The target is a DUF5082 domain-containing protein from Pseudobutyrivibrio sp. YE44.

Target sequence: MSEKSDLYDRINQCNSEIATIKTDISSMDGEITICNMKLTSITSYKTDNENYDMSVGDTWRRQLCNMAIVKQKVANQTYSDSITSCEGLITDLQNCISNAWKMVRDLEDEIRRCQDRIAQIEAEEAEAARRAAEAAASAGA

Starting nanobody (VHH), numbered sequentially along the chain: QVQLVESGGGLVQAGGSLRLSCAASGFSIEGAVAAWYRQAPGKEREWVAAINDDGSETKYADSVKGRFTISRDNAKNTVYLQMNSLKPEDTAVYYCYVDDDEEYWGQGTQVTVSA

This is the structural model for those sequences.
């Protein structure tokens, strides 16, 4: 097995790994996108719930208003829990994406090292071919 | 009975266009985030596009940006994916996704792009 053959195999492996990592990054970006869209909706619902004035109108009985206020507080806590969960997931996915891009850069550096070594080997082969051609020309003369 | 049904897939030559539809039944997509995913043979499922509850915000994976357009019609309870300038790399089963109180997935529609 030649060193050049091993280097081409390594480049192919690195390219395959890069393709897989980029697919994973796209999947995580999709999850972040969906979470952000949900977070925007939840934040809007929470704001609407906080701004609703249950005590508007003299026709509301005090007991009914107090029950509605309790329900409003429970809904606000549920929205807050969901917001915290979405924000945590987004942060975790952003960190995973950052690490994934670092892995891609490291693999790209490995490819460059393999390409540099292949170029070096090809220069050595060209020199050997030149020397062989000189030897053949001398023998013929 | 709750379901998502994709349609509009098929065979198309590179550079062509297709329009996918995802009709929801048994629930309303109003108030839900919707998305399209795809899965090529031997690969993991990947996200393609997403649209928020009223259609005012859309996002796309880099691989399809500028070529695909997600849209929705809440009155028809349907999500769409317009696919232009199709490439062989777009060949996959396309899945509709709706995120309401629960996550709903369609059964998929095949898109095949020949060189």
């Amino acid at each position: 097995m030649s060193e050049k053959s091993d280097l081409y195999d390594r480049i192919n492996q690195c390219n395959s790994e890069i393709a897989t990592i980029k697919t994973d990054i796209s999947s995580m970006d999709g999850e972040i996108t969906i979470c952000n869209m949900k977070l925007t909706s939840i934040t809007s619902y929470k704001t609407d719930n906080e701004n609703y004035d249950m005590s508007v109108g003299d026709t509301w009985r005090r007991q009914l208003c107090n029950m509605a206020i309790v329900k409003q507080k429970v809904a606000n806590q549920t929205y807050s829990d969901s917001i915290t969960s979405c924000e945590g997931l987004i942060t975790d996915l952003q960190n995973c994406i950052s690490n994934a891009w670092k892995m891609v850069r490291d693999l790209e550096d490995e490819i460059r090292r393999c390409q540099d070594r292949i170029a070096q080997i090809e220069a050595e082969e060209a020199e050997a071919a030149r020397r062989a051609a000189e030897a053949a020309a001398s023998a013929g003369a | 009975q709750v379901q998502l049904v994709e349609s509009g897939g098929g065979l198309v030559q590179a550079g062509g266009s297709l329009r996918l539809s995802c009709a929801a039944s048994g629930f309303s997509i109003e108030g839900a985030v919707a998305a399209w995913y795809r899965q090529a043979p031997g690969k993991e499922r990947e996200w393609v596009a997403a649209i928020n509850d009223d259609g005012s915000e859309t996002k796309y994976a880099d691989s399809v940006k500028g070529r695909f357009t997600i849209s929705r019609d809440n009155a028809k309870n349907t999500v769409y994916l317009q696919m232009n300038s199709l490439k062989p790399e777009d060949t996959a089963v396309y899945y509709c996704y709706v995120d309401d109180d629960e996550e709903y997935w369609g059964q998929g529609t095949q898109v095949t792009v020949s060189a």

Every structure here, and every verdict on whether binding rose, fell or held steady, was computed rather than measured.

## Mutant 1: I51F, N52L, Y97L

With I51F and N52L in CDR2 and Y97L in CDR3, the nanobody was predicted to bind much more weakly than the starting design. Originally, N52 lay against the target's M37, I51 grazed the same methionine, and Y97 rested on target I34. The mutant could not be placed reliably on the target, so its contacts offer no explanation. The starting design remained the template for further substitutions.

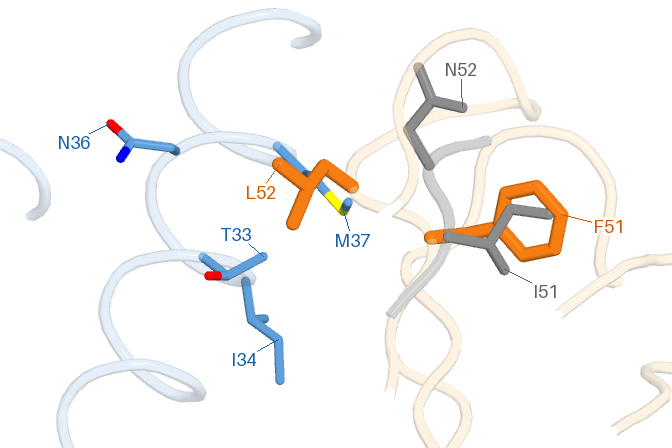
N52L and I51F, laid onto the earlier pose near target T33, I34, N36 and M37, with old side chains in gray, new ones in orange and target residues in blue. These views use one predicted model apiece and draw its polar contacts as dashes; the discussion ignores those that don't recur across predictions.

## Mutant 2: D99G, D101I, E103D

The CDR3 substitutions D99G, D101I and E103D tightened predicted binding. Glycine gave up the salt bridge between D99 and target K38, but D103 formed its own with that lysine, where E103 had made no lasting contact. I101 replaced another idle acid and reached target T78 and Y79.

The pose shifted too. Binder A35 met target I34, Y37 hydrogen-bonded to target E31, and Y97 left I34 to hydrogen-bond with K38, while W47 lost target D29 and T33. Adding a hydrophobic contact while keeping a partner for the lysine plausibly helped, though no substitution was tested alone. This mutant became the template.

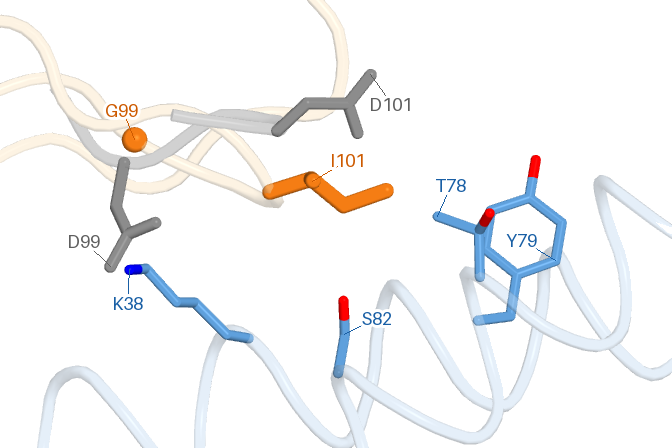
D101I and D99G near target K38, T78, Y79 and S82, with the old binder laid onto the new pose.

## Mutant 3: K59S, Y97R

Combining K59S in CDR2 with Y97R in CDR3 gave a nanobody predicted to bind more tightly. The small S59 kept only a trace of the lysine's contact with target T33. R97 traded the tyrosine's hydrogen bond to target K38 for a salt bridge with target E31, and lay along target I34. In the framework, E46 gained contact with target T23, and W47 with target S27, including a backbone hydrogen bond.

Arginine offers both a charged tip and a hydrocarbon stem, which may suit an acid beside an isoleucine well enough to offset the like charge of K38 nearby. Both substitutions were carried forward, and their effects cannot be separated.

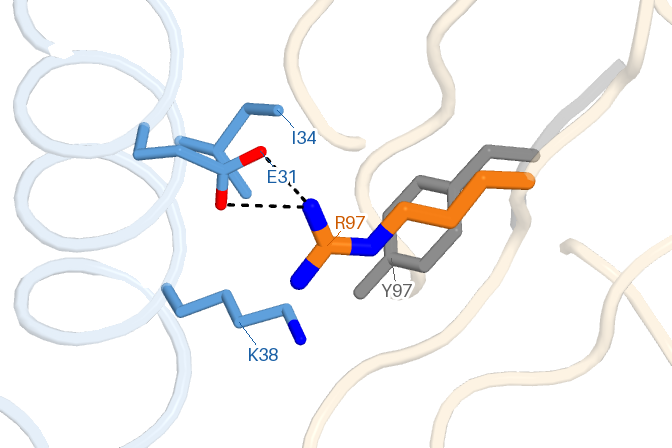
Y97R with target E31, I34 and K38.

## Mutant 4: D100L

On its own, D100L in CDR3 made predicted binding tighter. The aspartate had offered only a backbone hydrogen bond to target K38. Leucine kept that bond and nestled against the target's K38, I42 and Y45. Binder I101 also reached I42 and E57 regained target M37, although V33 lost target I34.

An isoleucine, an aromatic ring and the stem of a lysine make a largely nonpolar surface, probably a better home for leucine than for a carboxylate. L100 joined the template.

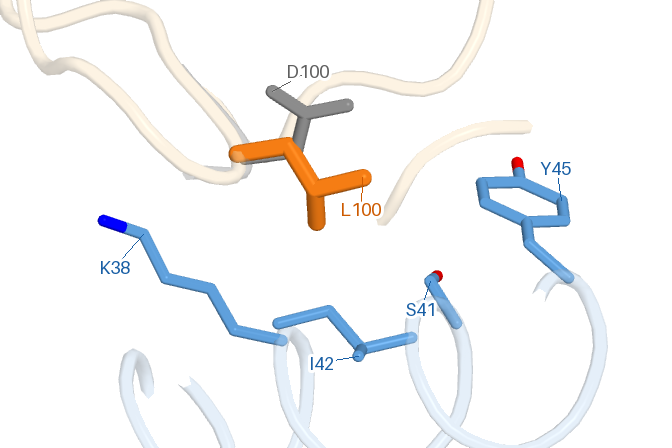
D100L with target K38, S41, I42 and Y45.

## Mutant 5: V33G, S59D, L100T

Much weaker binding was predicted for V33G, S59D and L100T, one substitution in each CDR. In the template, V33 leaned on target M37 and K38, S59 skimmed target T33 and M37, and L100 covered the patch around target I42. No dependable pose emerged for the mutant. Stripping nonpolar surface from positions 33 and 100 is a plausible cause, and the template was kept.

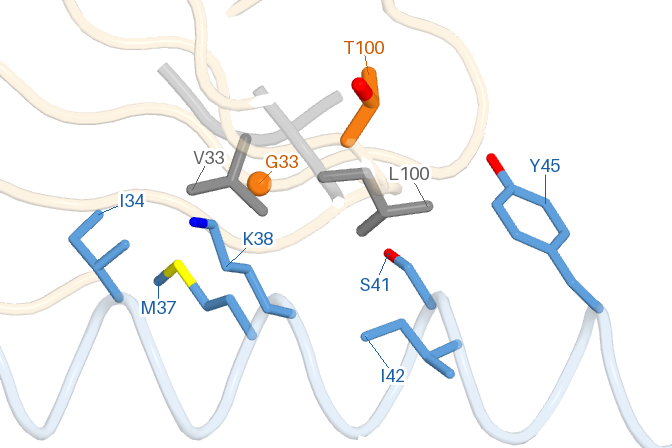
L100T and V33G with target I34, M37, K38, S41, I42 and Y45.

## Mutant 6: G31V, E57Y, T58M

G31V in CDR1, with E57Y and T58M in CDR2, left predicted binding about the same. V31 made fuller contact with target Y45 than glycine had. Y57 rested on target M37 just as the glutamate had, and position 58 still only brushed that residue. These positions seem to accept larger side chains without rewarding them, and the template did not change.

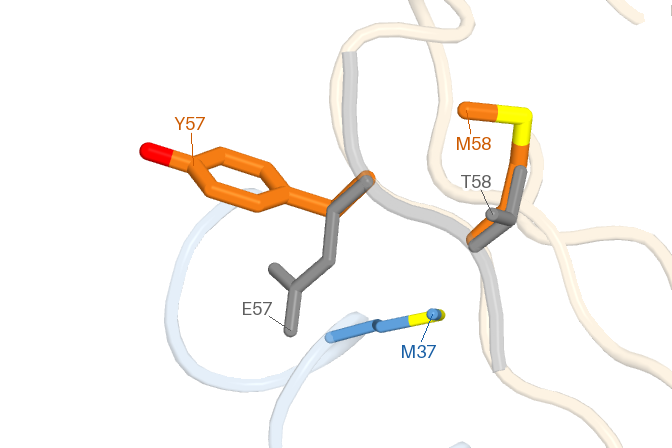
E57Y and T58M beside target M37.

## Mutant 7: D53S, L100Y, I101F

The mutant carrying D53S in CDR2 and L100Y and I101F in CDR3 was predicted to bind far more weakly. S53 lost the aspartate's hydrogen bonds to target S41 and Y45. Y100 touched Y45 but gave up target K38 and I42, backbone hydrogen bond included. F101 also left I42, lying instead on target T78, Y79 and S82.

Framework contacts with target T23 and S27 disappeared as well. The aromatic rings may have been too bulky to let the loop sit as before, though the missing hydrogen bonds could matter as much. None of the substitutions was kept.

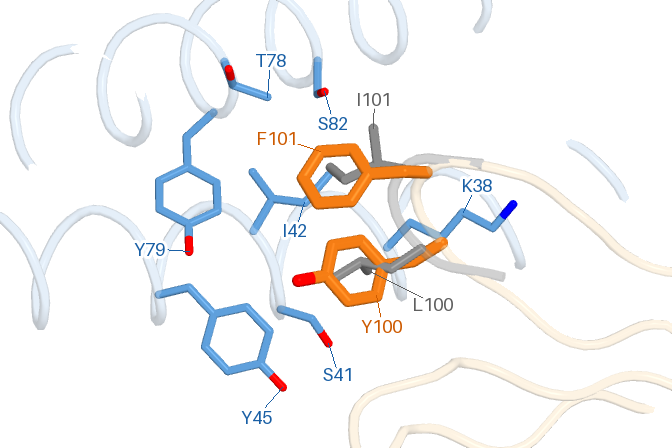
L100Y and I101F with target K38, I42, Y45, T78, Y79 and S82.

## Mutant 8: G31F, L100S, I101G

Predicted binding weakened with G31F, L100S and I101G. F31 settled against target Y45, but S100 and G101 were left only grazing target K38, without the loop's hold on target I42, Y45 and Y79. An added ring in CDR1 apparently could not make up for the hydrophobic side chains removed from CDR3, and the template stood.

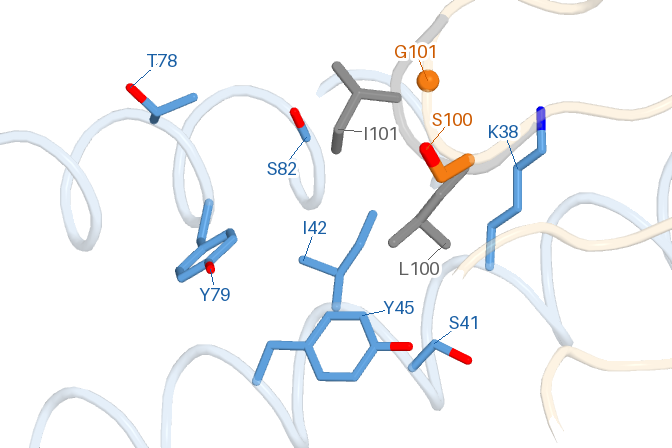
L100S and I101G with target K38, I42, Y45 and Y79.

## Mutant 9: N52V, D53E

The CDR2 pair N52V and D53E was expected to bind more weakly and was set aside. V52 preserved the asparagine's contact with target M37. E53 still hydrogen-bonded to target S41 but no longer to Y45, and binder W47, A50 and E57 lost contact with target S27, I34 and M37, respectively. Aspartate's shorter reach may be better matched to the serine and tyrosine hydroxyls, although the valine could share the blame.

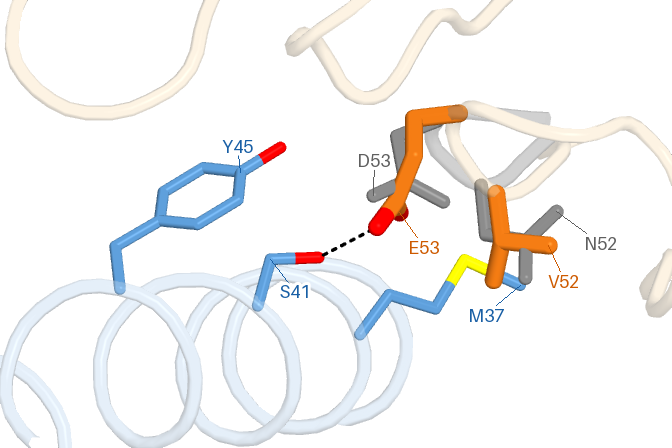
D53E and N52V with target M37, S41 and Y45.

## Mutant 10: E102D

E102D shortened a CDR3 side chain by one methylene, and the result was predicted to bind much more weakly. E102 had no persistent contact with the target, and the mutant yielded no trustworthy pose, so the contacts do not explain the drop. The template retained its glutamate.

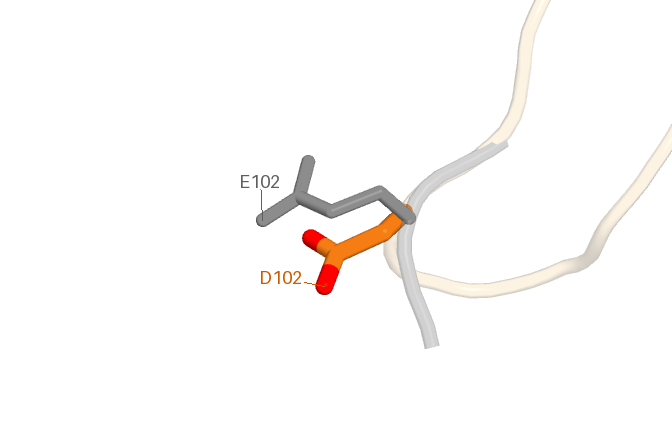
E102D, with no target residue close enough to be drawn.

## Mutant 11: T58F, S59L, L100N

Together, T58F, S59L and L100N weakened modelled binding sharply. In CDR2, F58 remained at the fringe of target M37, while L59 made firmer contact with target T33. N100 touched target I42 and hydrogen-bonded to target Y45, but lost leucine's packing and backbone bond with target K38. That tyrosine also gained a backbone hydrogen bond with binder G31 and lost its bond to D53.

The new polar contacts may have been a poor exchange for leucine's fit, though the CDR2 substitutions could have contributed. The template was unchanged.

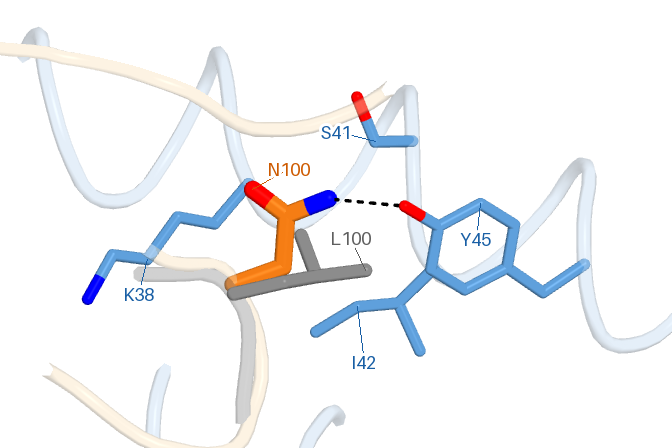
L100N with target K38, S41, I42 and Y45.

## Mutant 12: A32G

A32G in CDR1 made no appreciable difference to predicted binding. Neither alanine nor glycine engaged the target consistently, and target I34 simply gained binder V33 as a neighbor while losing Y37. The methyl group appeared to matter little, and A32 stayed in the template.

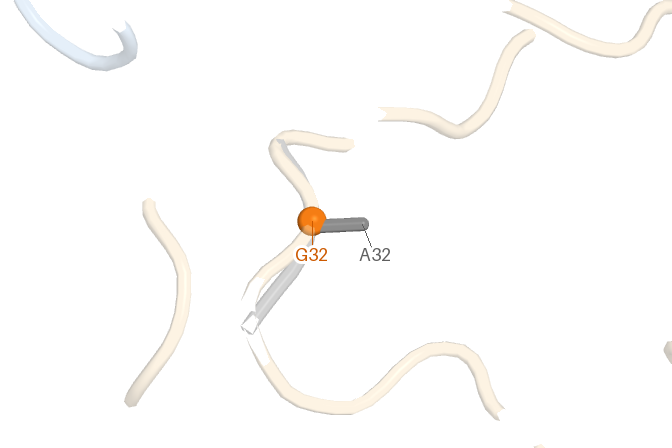
A32G, with no target residue near enough to show.

## Mutant 13: G31S, I51T, L100V

With G31S, I51T and L100V, the nanobody was predicted to bind far more weakly. G31 and I51 had made only glancing contact with target Y45 and M37, respectively, whereas L100 had been closely engaged. The mutant's placement was too uncertain to read. Valine may be too short to stand in for leucine, or threonine may have disturbed the nanobody's own packing beneath CDR2. The mutant was dropped.

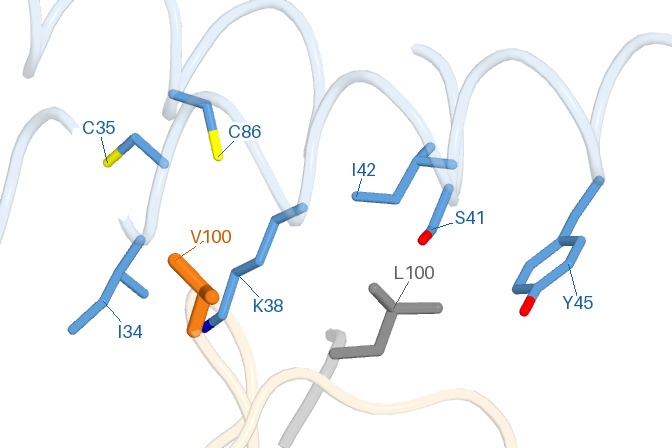
L100V, laid onto the earlier pose, with target residues including I34, K38, S41, I42 and Y45.

## Mutant 14: D53T, G99L, L100W

A large loss of predicted binding followed D53T, G99L and L100W. The substitutions replaced the aspartate that bonded to target S41 and Y45 and added bulk at adjacent CDR3 positions facing target K38. Crowding is a reasonable guess, but there was no credible pose to check it against. The template carried on as before.

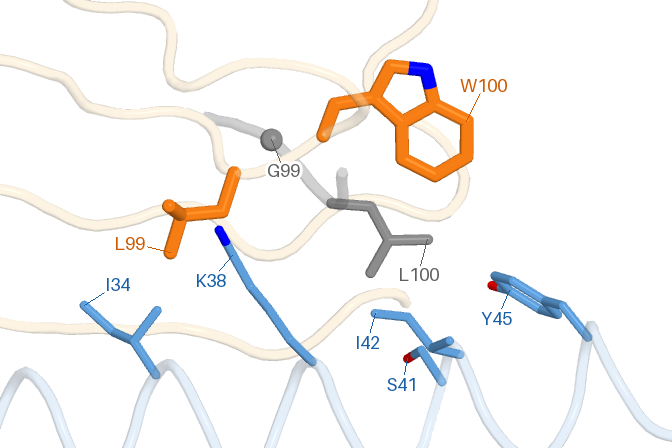
L100W and G99L, laid onto the earlier pose, with target I34, K38, S41, I42 and Y45.

## Mutant 15: E57Y, G99Q, D103Y

E57Y, G99Q and D103Y produced a mutant expected to bind much more weakly. Y57 maintained contact with target M37, and Q99 gained packing against target I34 and K38. Y103, however, lost the salt bridge to K38 and found no stable partner.

Since E57Y had been tolerated in mutant 6, suspicion falls on CDR3: the missing charge pair, the loss of glycine's flexibility, or both. Nothing was carried forward.

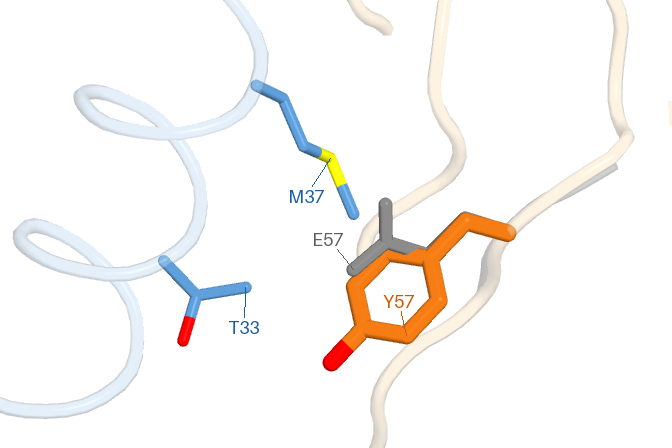
E57Y beside target T33 and M37.

## Mutant 16: E57I

The single CDR2 substitution E57I was predicted to bind about as tightly as the template. Isoleucine lay against target M37, as glutamate and tyrosine had, which suggests that this contact depends little on charge or shape. E57 was retained.

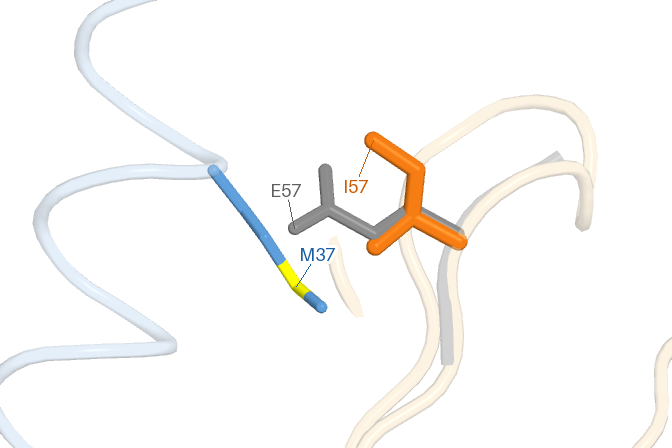
E57I beside target M37.

## Mutant 17: A35Y

A35Y in CDR1 led to weaker predicted binding. Tyrosine still touched target I34, but binder Y37 and A50 lost their contacts with it, and W47 no longer rested against target S27. The large ring probably propped its neighbors away from the helix where alanine had let them close in. It was not adopted.

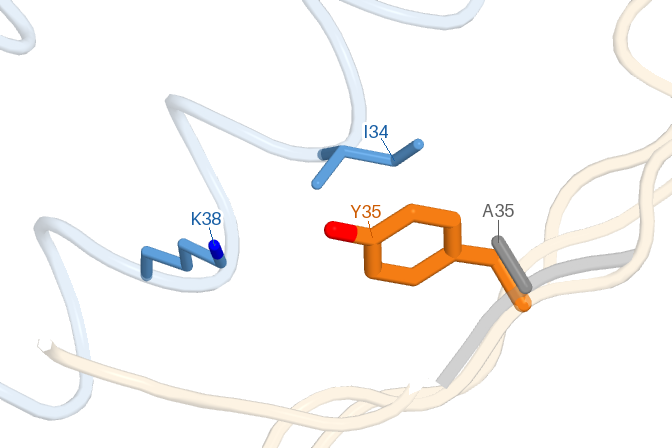
A35Y with target I34 and K38.

## The resulting design

The best design was mutant 4, carrying K59S, Y97R, D99G, D100L, D101I and E103D. It was predicted to bind much more tightly than the starting nanobody, with moderate confidence in the modelled interface.

Final sequence: QVQLVESGGGLVQAGGSLRLSCAASGFSIEGAVAAWYRQAPGKEREWVAAINDDGSETSYADSVKGRFTISRDNAKNTVYLQMNSLKPEDTAVYYCRVGLIEDYWGQGTQVTVSA

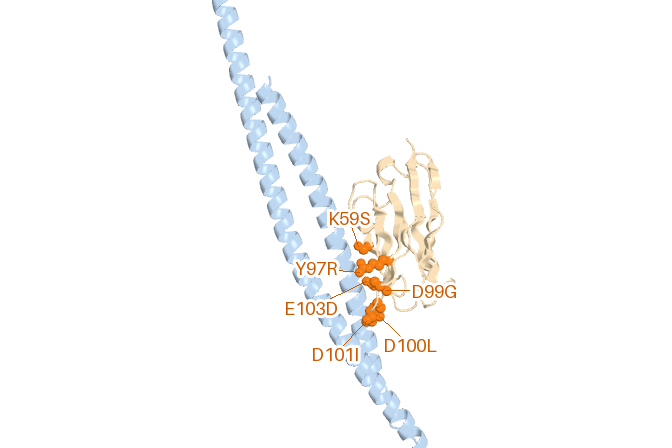
The whole final complex, with the target in pale blue, the binder in pale orange and side chains that differ from the start as orange spheres.

## What this target wants from a binder

The predictions favor a CDR3 that brings medium-sized aliphatic side chains to the target's helical surface: L100 against target K38, I42 and Y45, and I101 against target I42 and Y79. Leucine at 100 has the clearest support, since it improved on aspartate as a lone substitution. Around this pair they favor complementary charges, R97 for target E31 and D103 for target K38, along with glycine at 99, although each of these arrived with other substitutions.

Outside CDR3, the favored design uses D53 to hydrogen-bond with target S41 and Y45, and the small nonpolar V33, A35 and A50 to cover target I34 and M37. Framework Y37, E46 and W47 extend the interface to target E31, T23 and S27. Positions 32 and 57 tolerated change without benefit.

The predictions argue against a bulky ring at 35 and against shortening E102, despite its lack of a steady target contact. Every mutant that replaced D53, G99, L100, I101 or D103 in the best design also fared worse, though always with several substitutions at once. On this evidence, those side chains are best kept, and a new contact elsewhere is unlikely to repay their loss.